A proline flanked by aspartates and hydrophobic residues marks this site on an NADPH-dependent oxidoreductase from Sphingomonas. The starting nanobody lay across it, with CDR3 reaching toward neighbouring helices and loops. All structures and binding outcomes described here were computed, and none was measured.

Target sequence: MIRTAIIAGSQRPNAQSGKVAAFIAQAAAARGMAAETISLEHQPLPLWTDDPVALPAQDAAWAPLRATIEAADALVLVTPEWNGMVPPALKNFFLYCTGHELADRPAMIVAVSSGNGGSAPAAELRMSSTRDTQICYTPEQVIVRRVTEVLNGAEPASEDDAYIRFRIDYALAVLGEYALALRAVRASGVRRFDILPYGM

Starting nanobody: QVQLQESGGGLVQPGGSLRLSCIASGRTLSISVMGWFRQVPGKERTFVSGIRWYDDTLYYVNSVKGRFTISRDRAKNTVYLQMNSLKPEDTAVYYCAARDRPEQRTYWGQGTQVTVSS

Structure prediction before any mutation:
């Protein structure tokens, strides 16, 4: 059983990225994956800081999310595009993460756009979220464009809707194979966090 | 892993002094912040004082400013809290806390009791 953590990266109420995360959870379950969703709307993290006064609040907010991620074989990162960027809540989520949660775990990127965007936040995640987490993004990503027009019902409503549903299922199949393969990497003992706790 | 051991608590009269120590073991010098919190029964743990490791910025809650002094001994991996002019409202279990930068985890000691009473 592949355990999959789905991170819904918007803090906004009723965000379309939440709808997309829910669809992915159902699609993962249909493939025999055990999916658990972390919603950054409903499980917000305080803005990360090293001010010691913040430690108890940060710990209380982070501990349940950390437990879910540590148990996962794979991640799905659902990122809307805000001003061409990954949302602040998702960037903040990565400041809490380390190699202990994420190293050598495959992650599928799912970008979400109300229009024809979405490429920028996908690229941003690949550029800037790996150093101290050692997360392994899979090559197959999904960009859900015109998101209000797709993923709304049990059956596809259009050719575009059928297409994006197929892309999601295909990307999850790839993620599943990476999840199995990377279990071997994690079990190999190759990571020496006792000597090299950080990336470069 | 970081392990924290507090010492120096005890019973003291109002106006007295105590010095708390917290010794960190098993850690590298990658700790980002260390500090002290206190807890009275039935209430949440509250911040007392802290030190930011990389630049030695000192933090104090207003109620202890001028009475408590936090310091460290890098050679001994030890953080100290000098508590002067103690008041009955300072009575609490005092916990040492440290944030480990490589794991982004907070480690807590088991606590040391401070009791200020006549």

Numbering is sequential along each chain. Edits always refer to the binder, and each variant was compared with the parent sequence, the best design up to that point.

The first variant, V33A, shortened a CDR1 valine that packed against target P52. It was predicted to bind far more weakly, and no reliable complex emerged. Alanine probably left too little hydrocarbon to cover the proline ring.

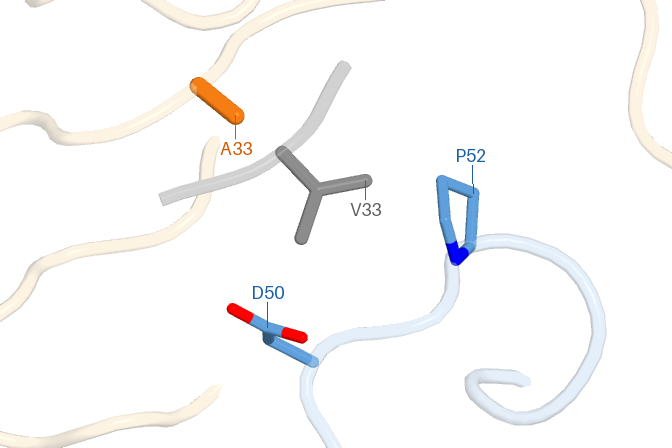
V33A is shown near target D50 and P52, with the old side chain gray, the new one orange and target residues blue. The close-ups each come from a single predicted structure, whose polar contacts are dashed; the text counts only contacts that most of the models share.

V33I/P102V/E103F enlarged the same valine and altered CDR3, where P102 rested on target P197 and Y198, and E103 hydrogen-bonded to target H100. The combination was predicted to be deleterious. I33 still met P52, but V102 reached only P197, and F103 lay against H100 without bonding to it. Lost polar contacts, including one from binder R99 to target Q58, may have contributed.

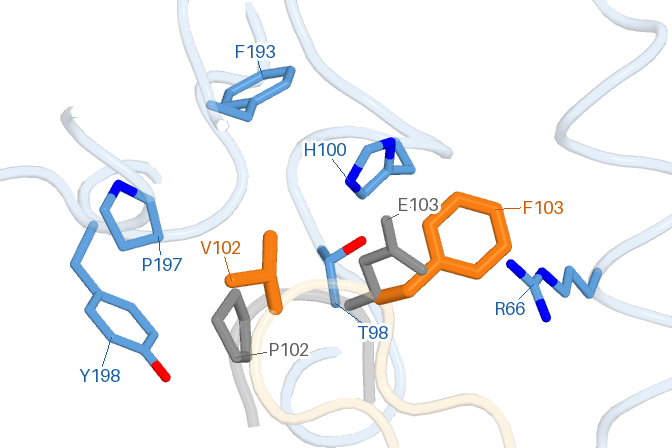
P102V/E103F is shown with target H100, P197 and Y198.

S30D/T106D replaced a CDR1 serine that grazed target Y198 and a CDR3 threonine that touched target L55 and hydrogen-bonded to target D59. Predicted binding was much weaker, with no dependable pose. A carboxylate facing D59 would be repelled, although S30D may share the blame.

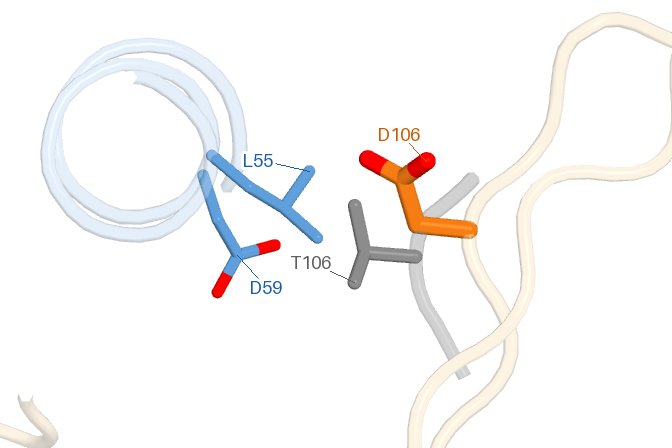
T106D is shown with target L55 and D59.

In CDR2, R52K/Y59L changed an arginine paired with target D50 and a tyrosine lying on target D51 and P52. This variant was predicted to bind far more weakly. K52 preserved the salt bridge, whereas L59 touched only the proline. The missing D51 contact was a plausible cause, but neither edit was isolated.

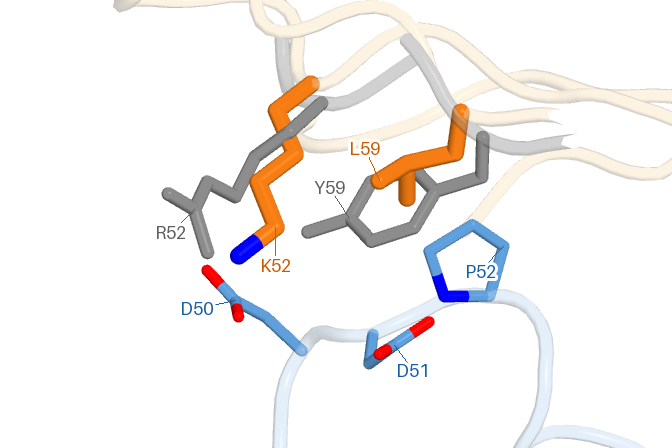
R52K/Y59L is shown with target D50, D51 and P52.

G50N/R52W/R99Q altered a CDR2 glycine at the edge of target P52, the arginine paired with target D50, and CDR3 residue R99, which touched target L55, hydrogen-bonded to Q58 and paired with D59. The edits were predicted to be strongly deleterious, and the nanobody found no clear placement. Removing positive charges from an acidic surface could explain this, as could crowding at the glycine.

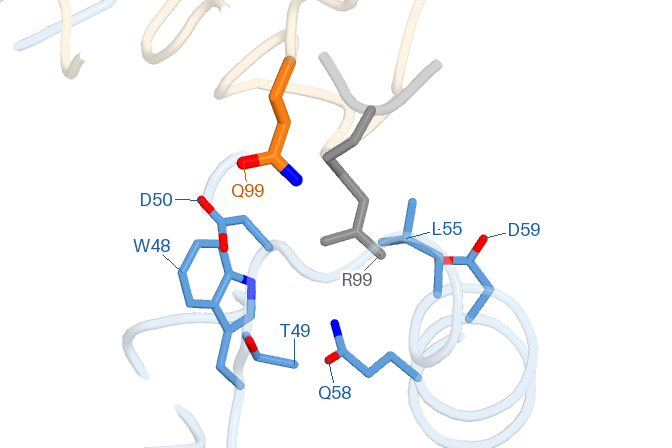
R99Q is shown with target L55, Q58 and D59.

Y54H/R101T/P102R changed a CDR2 tyrosine that brushed target D50, together with CDR3 residues that packed on target Y198 and, for the proline, P197. Much weaker binding was predicted. Without a trustworthy complex, the loss could not be traced to any one edit.

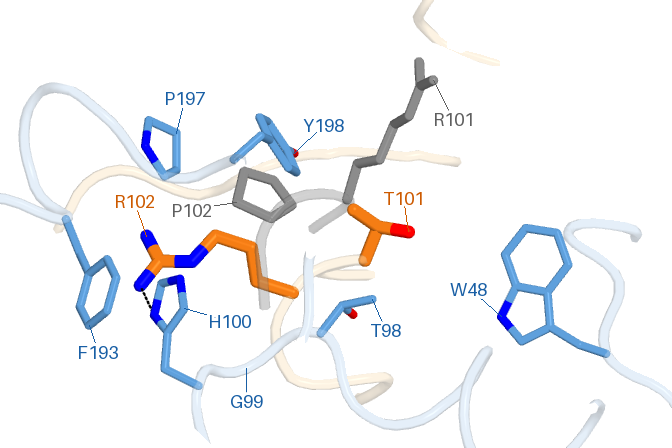
R101T/P102R is shown with target P197 and Y198.

G50N was then made alone, adding a side chain where glycine had only skimmed target P52. It was predicted to be strongly deleterious and gave no settled pose. There was probably little room beside the proline, and this edit could by itself have accounted for the earlier G50N/R52W/R99Q result.

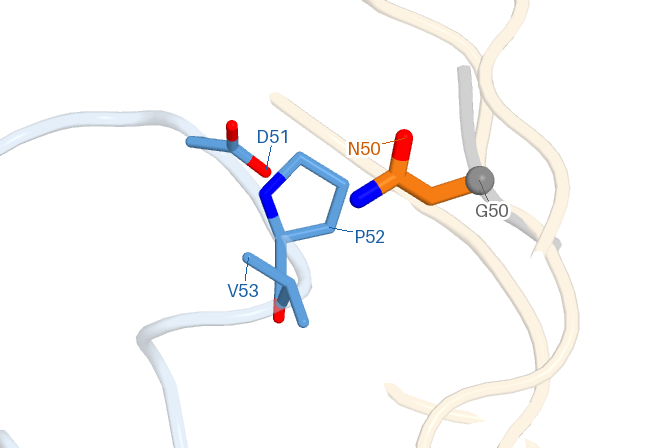
G50N, laid onto the earlier design's pose, is shown with target D51, P52 and V53.

Y59R replaced the CDR2 tyrosine lying on target D51 and P52. The variant was predicted to bind more tightly and became the parent sequence. R59 formed a salt bridge with D51 while still packing on P52, so arginine apparently suited both the charge and the ring. In CDR3, R99 gained a hydrogen bond to the target T49 backbone, while polar contacts to target D59 and H100 were lost.

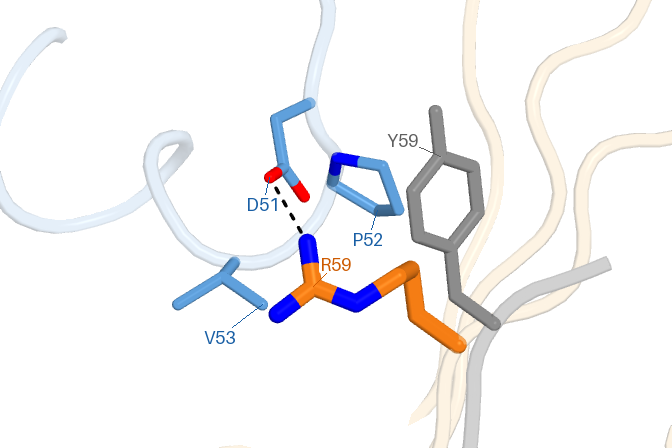
Y59R is shown with target D51, P52 and V53.

V33M/R52Y/R59S changed the valine, now touching target D50, P52 and L55, and the arginines paired with target D50 and D51. Predicted binding weakened sharply. M33 made only glancing contact, Y52 hydrogen-bonded to the D50 backbone, and S59 had no stable partner. Poorer packing and the loss of charge pairing probably compounded each other.

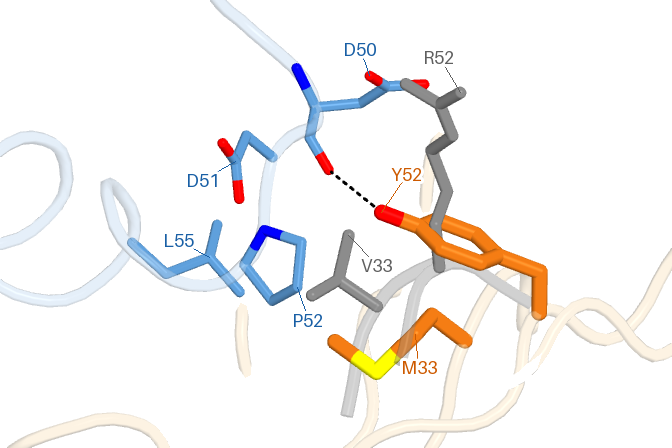
V33M/R52Y is shown with target D50, D51, P52 and L55.

R105Y replaced a CDR3 arginine that paired with target E70 and hydrogen-bonded to target H100, but also lay against the like-charged target R66. The edit was predicted to be highly deleterious, leaving no credible complex. The attraction to E70 seemingly mattered more than any repulsion from R66.

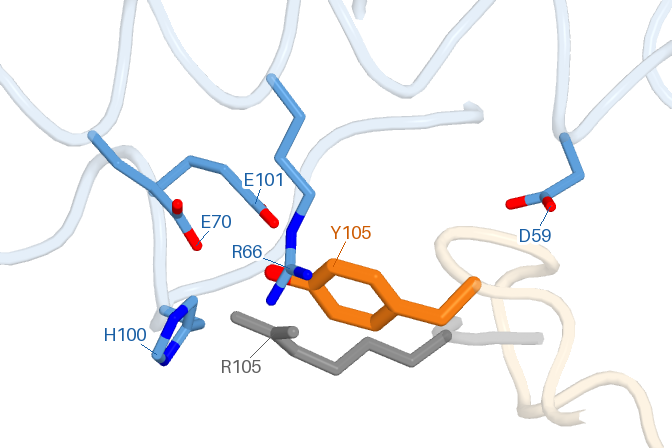
R105Y, laid onto the earlier design's pose, is shown with target R66, E70 and H100.

R99D reversed the charge of the CDR3 arginine that touched target L55 and hydrogen-bonded to target Q58 and the T49 backbone. Far weaker binding was predicted, and the pose was unresolved. Aspartate is short, cannot donate those bonds when ionised, and would probably be repelled by nearby target D50 and D59.

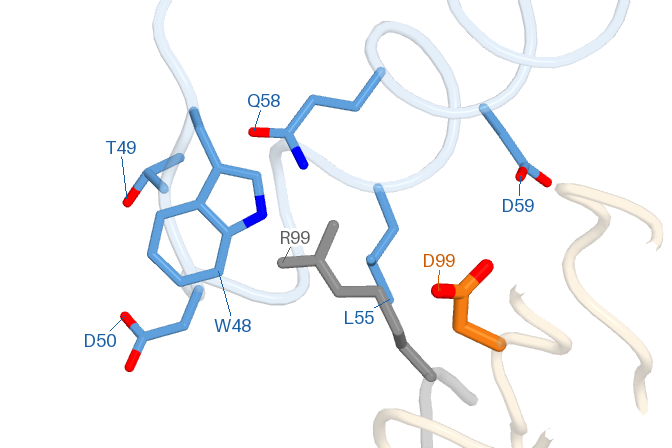
R99D is shown with target T49, D50, L55, Q58 and D59.

P102A/Q104N changed the CDR3 proline resting on target P197 and a glutamine that touched target T98 and hydrogen-bonded to target W48 and the L95 backbone. The pair was predicted to be beneficial and was carried forward. A102 stayed on P197, while N104 bonded to the target Y96 backbone and, through its own backbone, to target R66. Binder R99 and T106 regained their polar contacts with target D59. A shorter amide and a less constrained loop may together have let CDR3 settle differently.

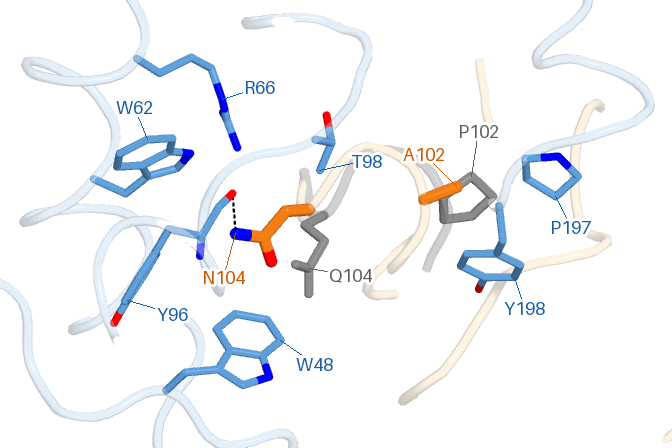
P102A/Q104N is shown with target W48, R66, Y96 and P197.

R59Y/R99H/N104Q replaced the arginine paired with target D51, the arginine spanning target L55, Q58 and D59, and the asparagine bonded to target R66 and Y96. This variant was predicted to bind more weakly. Y59 retained only P52 and H99 only L55, although Q104 bonded to target W48 and R66. Binder R105 also lost target E70, making the vanished salt bridges a likely explanation.

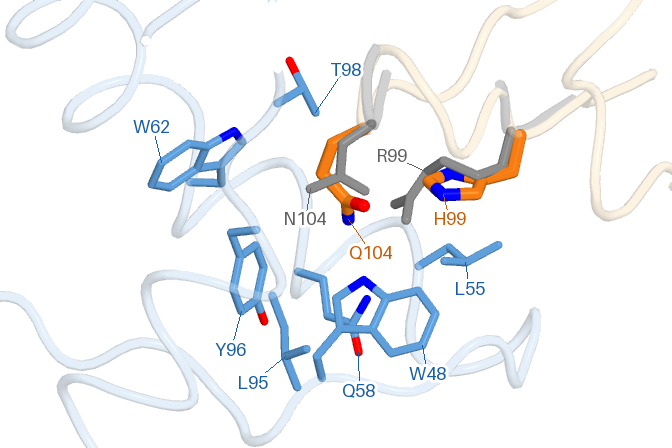
R99H/N104Q is shown with target W48, L55, Q58 and Y96.

L29E/S32I/R52K altered a CDR1 leucine that grazed target D194, a CDR1 serine with no lasting contact, and the arginine paired with target D50. Tighter binding was predicted, and this became the parent sequence. I32 packed against target W48, K52 kept the salt bridge, and E29 had no consistent partner. Covering the tryptophan with a branched hydrocarbon was the likeliest gain, though it was not tested alone. Lysine at 52 was evidently tolerated here, which strengthened the suspicion against Y59L in the earlier pairing.

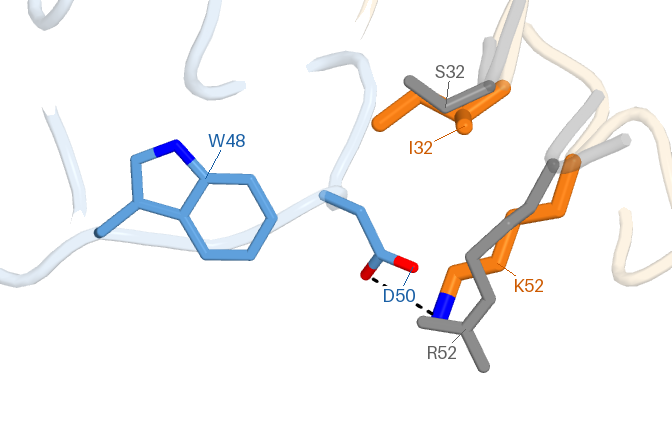
S32I/R52K is shown with target W48 and D50.

R99K/N104Q exchanged the arginine on target L55, Q58 and D59, and lengthened the asparagine, now bonded to target W48, R66 and Y96. These chemically conservative edits were predicted to be deleterious. K99 kept L55 and Q58 but missed D59. Q104 bonded to W48 and the target L95 backbone, both of which binder R101 relinquished as it moved toward target R131 and D132. The longer amide may have displaced R101, but the lysine could equally have been responsible for the outcome.

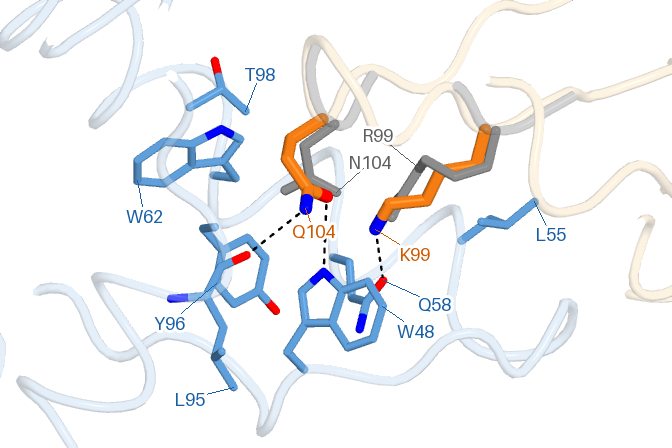
R99K/N104Q is shown with target W48, L55, Q58 and L95.

R101W replaced the CDR3 arginine that, in the parent sequence, packed on target W48 and hydrogen-bonded to the target L95 backbone. It was predicted to bind far more weakly. W101 lay against target Y198 instead, suggesting that aromatic packing there could not replace a long, flexible donor reaching toward L95.

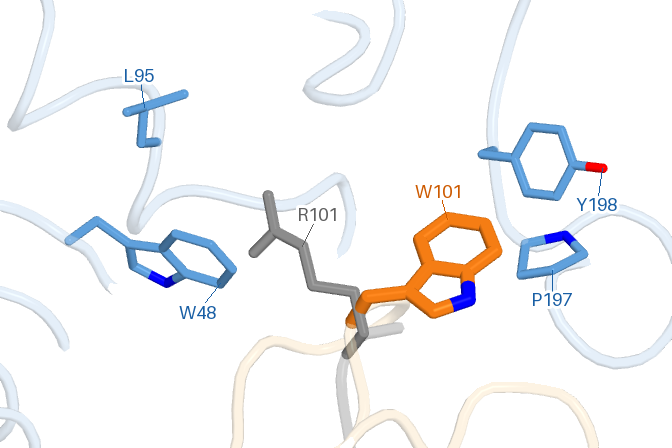
R101W is shown with target W48, L95 and Y198.

I32F/G50Y/T106V changed the isoleucine on target W48, the glycine beside target P52 and the threonine bonded to target D59. The combination was predicted to be severely deleterious, and no convincing complex formed. Tyrosine probably crowded the position where asparagine had already been disruptive, and valine lacks the hydroxyl that bonded to D59, but the effects could not be separated.

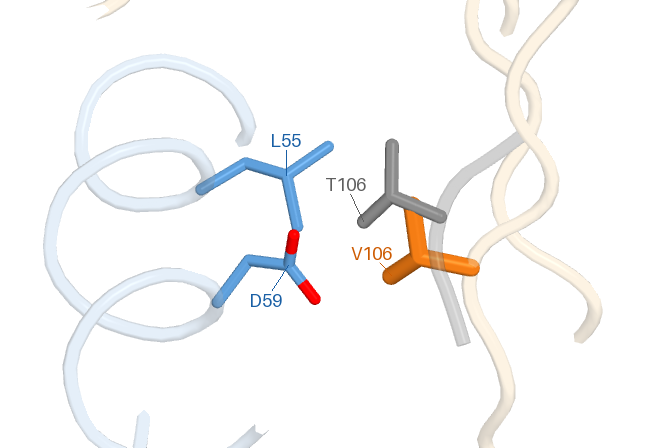
T106V is shown with target L55 and D59.

The best design overall carried L29E/S32I/R52K/Y59R/P102A/Q104N. It was predicted to bind far more tightly than the starting nanobody, with a confidently modelled interface.

Final nanobody: QVQLQESGGGLVQPGGSLRLSCIASGRTESIIVMGWFRQVPGKERTFVSGIKWYDDTLRYVNSVKGRFTISRDRAKNTVYLQMNSLKPEDTAVYYCAARDRAENRTYWGQGTQVTVSS

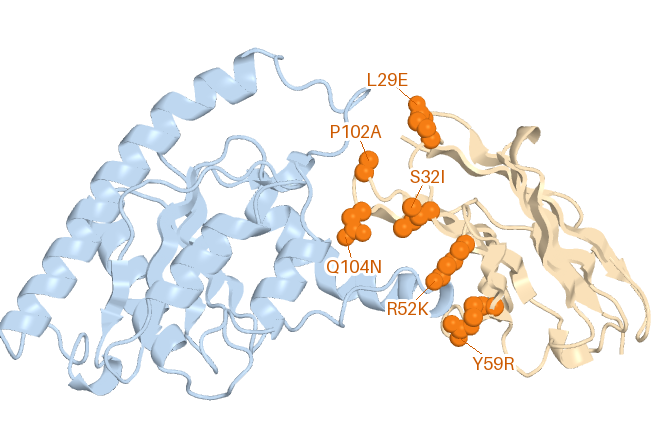
The whole final complex is shown with the target pale blue, the binder pale orange and the side chains that differ from the start as orange spheres.

For this target, the predictions favor close packing around P52, surrounded by positive charge. Binder V33 and framework F47 covered that proline, with G50 leaving room beside it, while framework F37 and W108 rested on target P56. The target's acids were met by lysine or arginine at binder position 52 (D50), and by arginines at 59 (D51), 99 (D59) and 105 (E70). The hydroxyl of binder T106 also engaged target D59.

Around target W48, the predictions favor binder R101 and, on evidence from combined edits only, isoleucine at 32 and asparagine at 104, with alanine at 102 against target P197. They disfavor shrinking binder V33, adding a side chain at 50, placing an acid at 99, or trading the arginines at 101 and 105 for aromatic rings.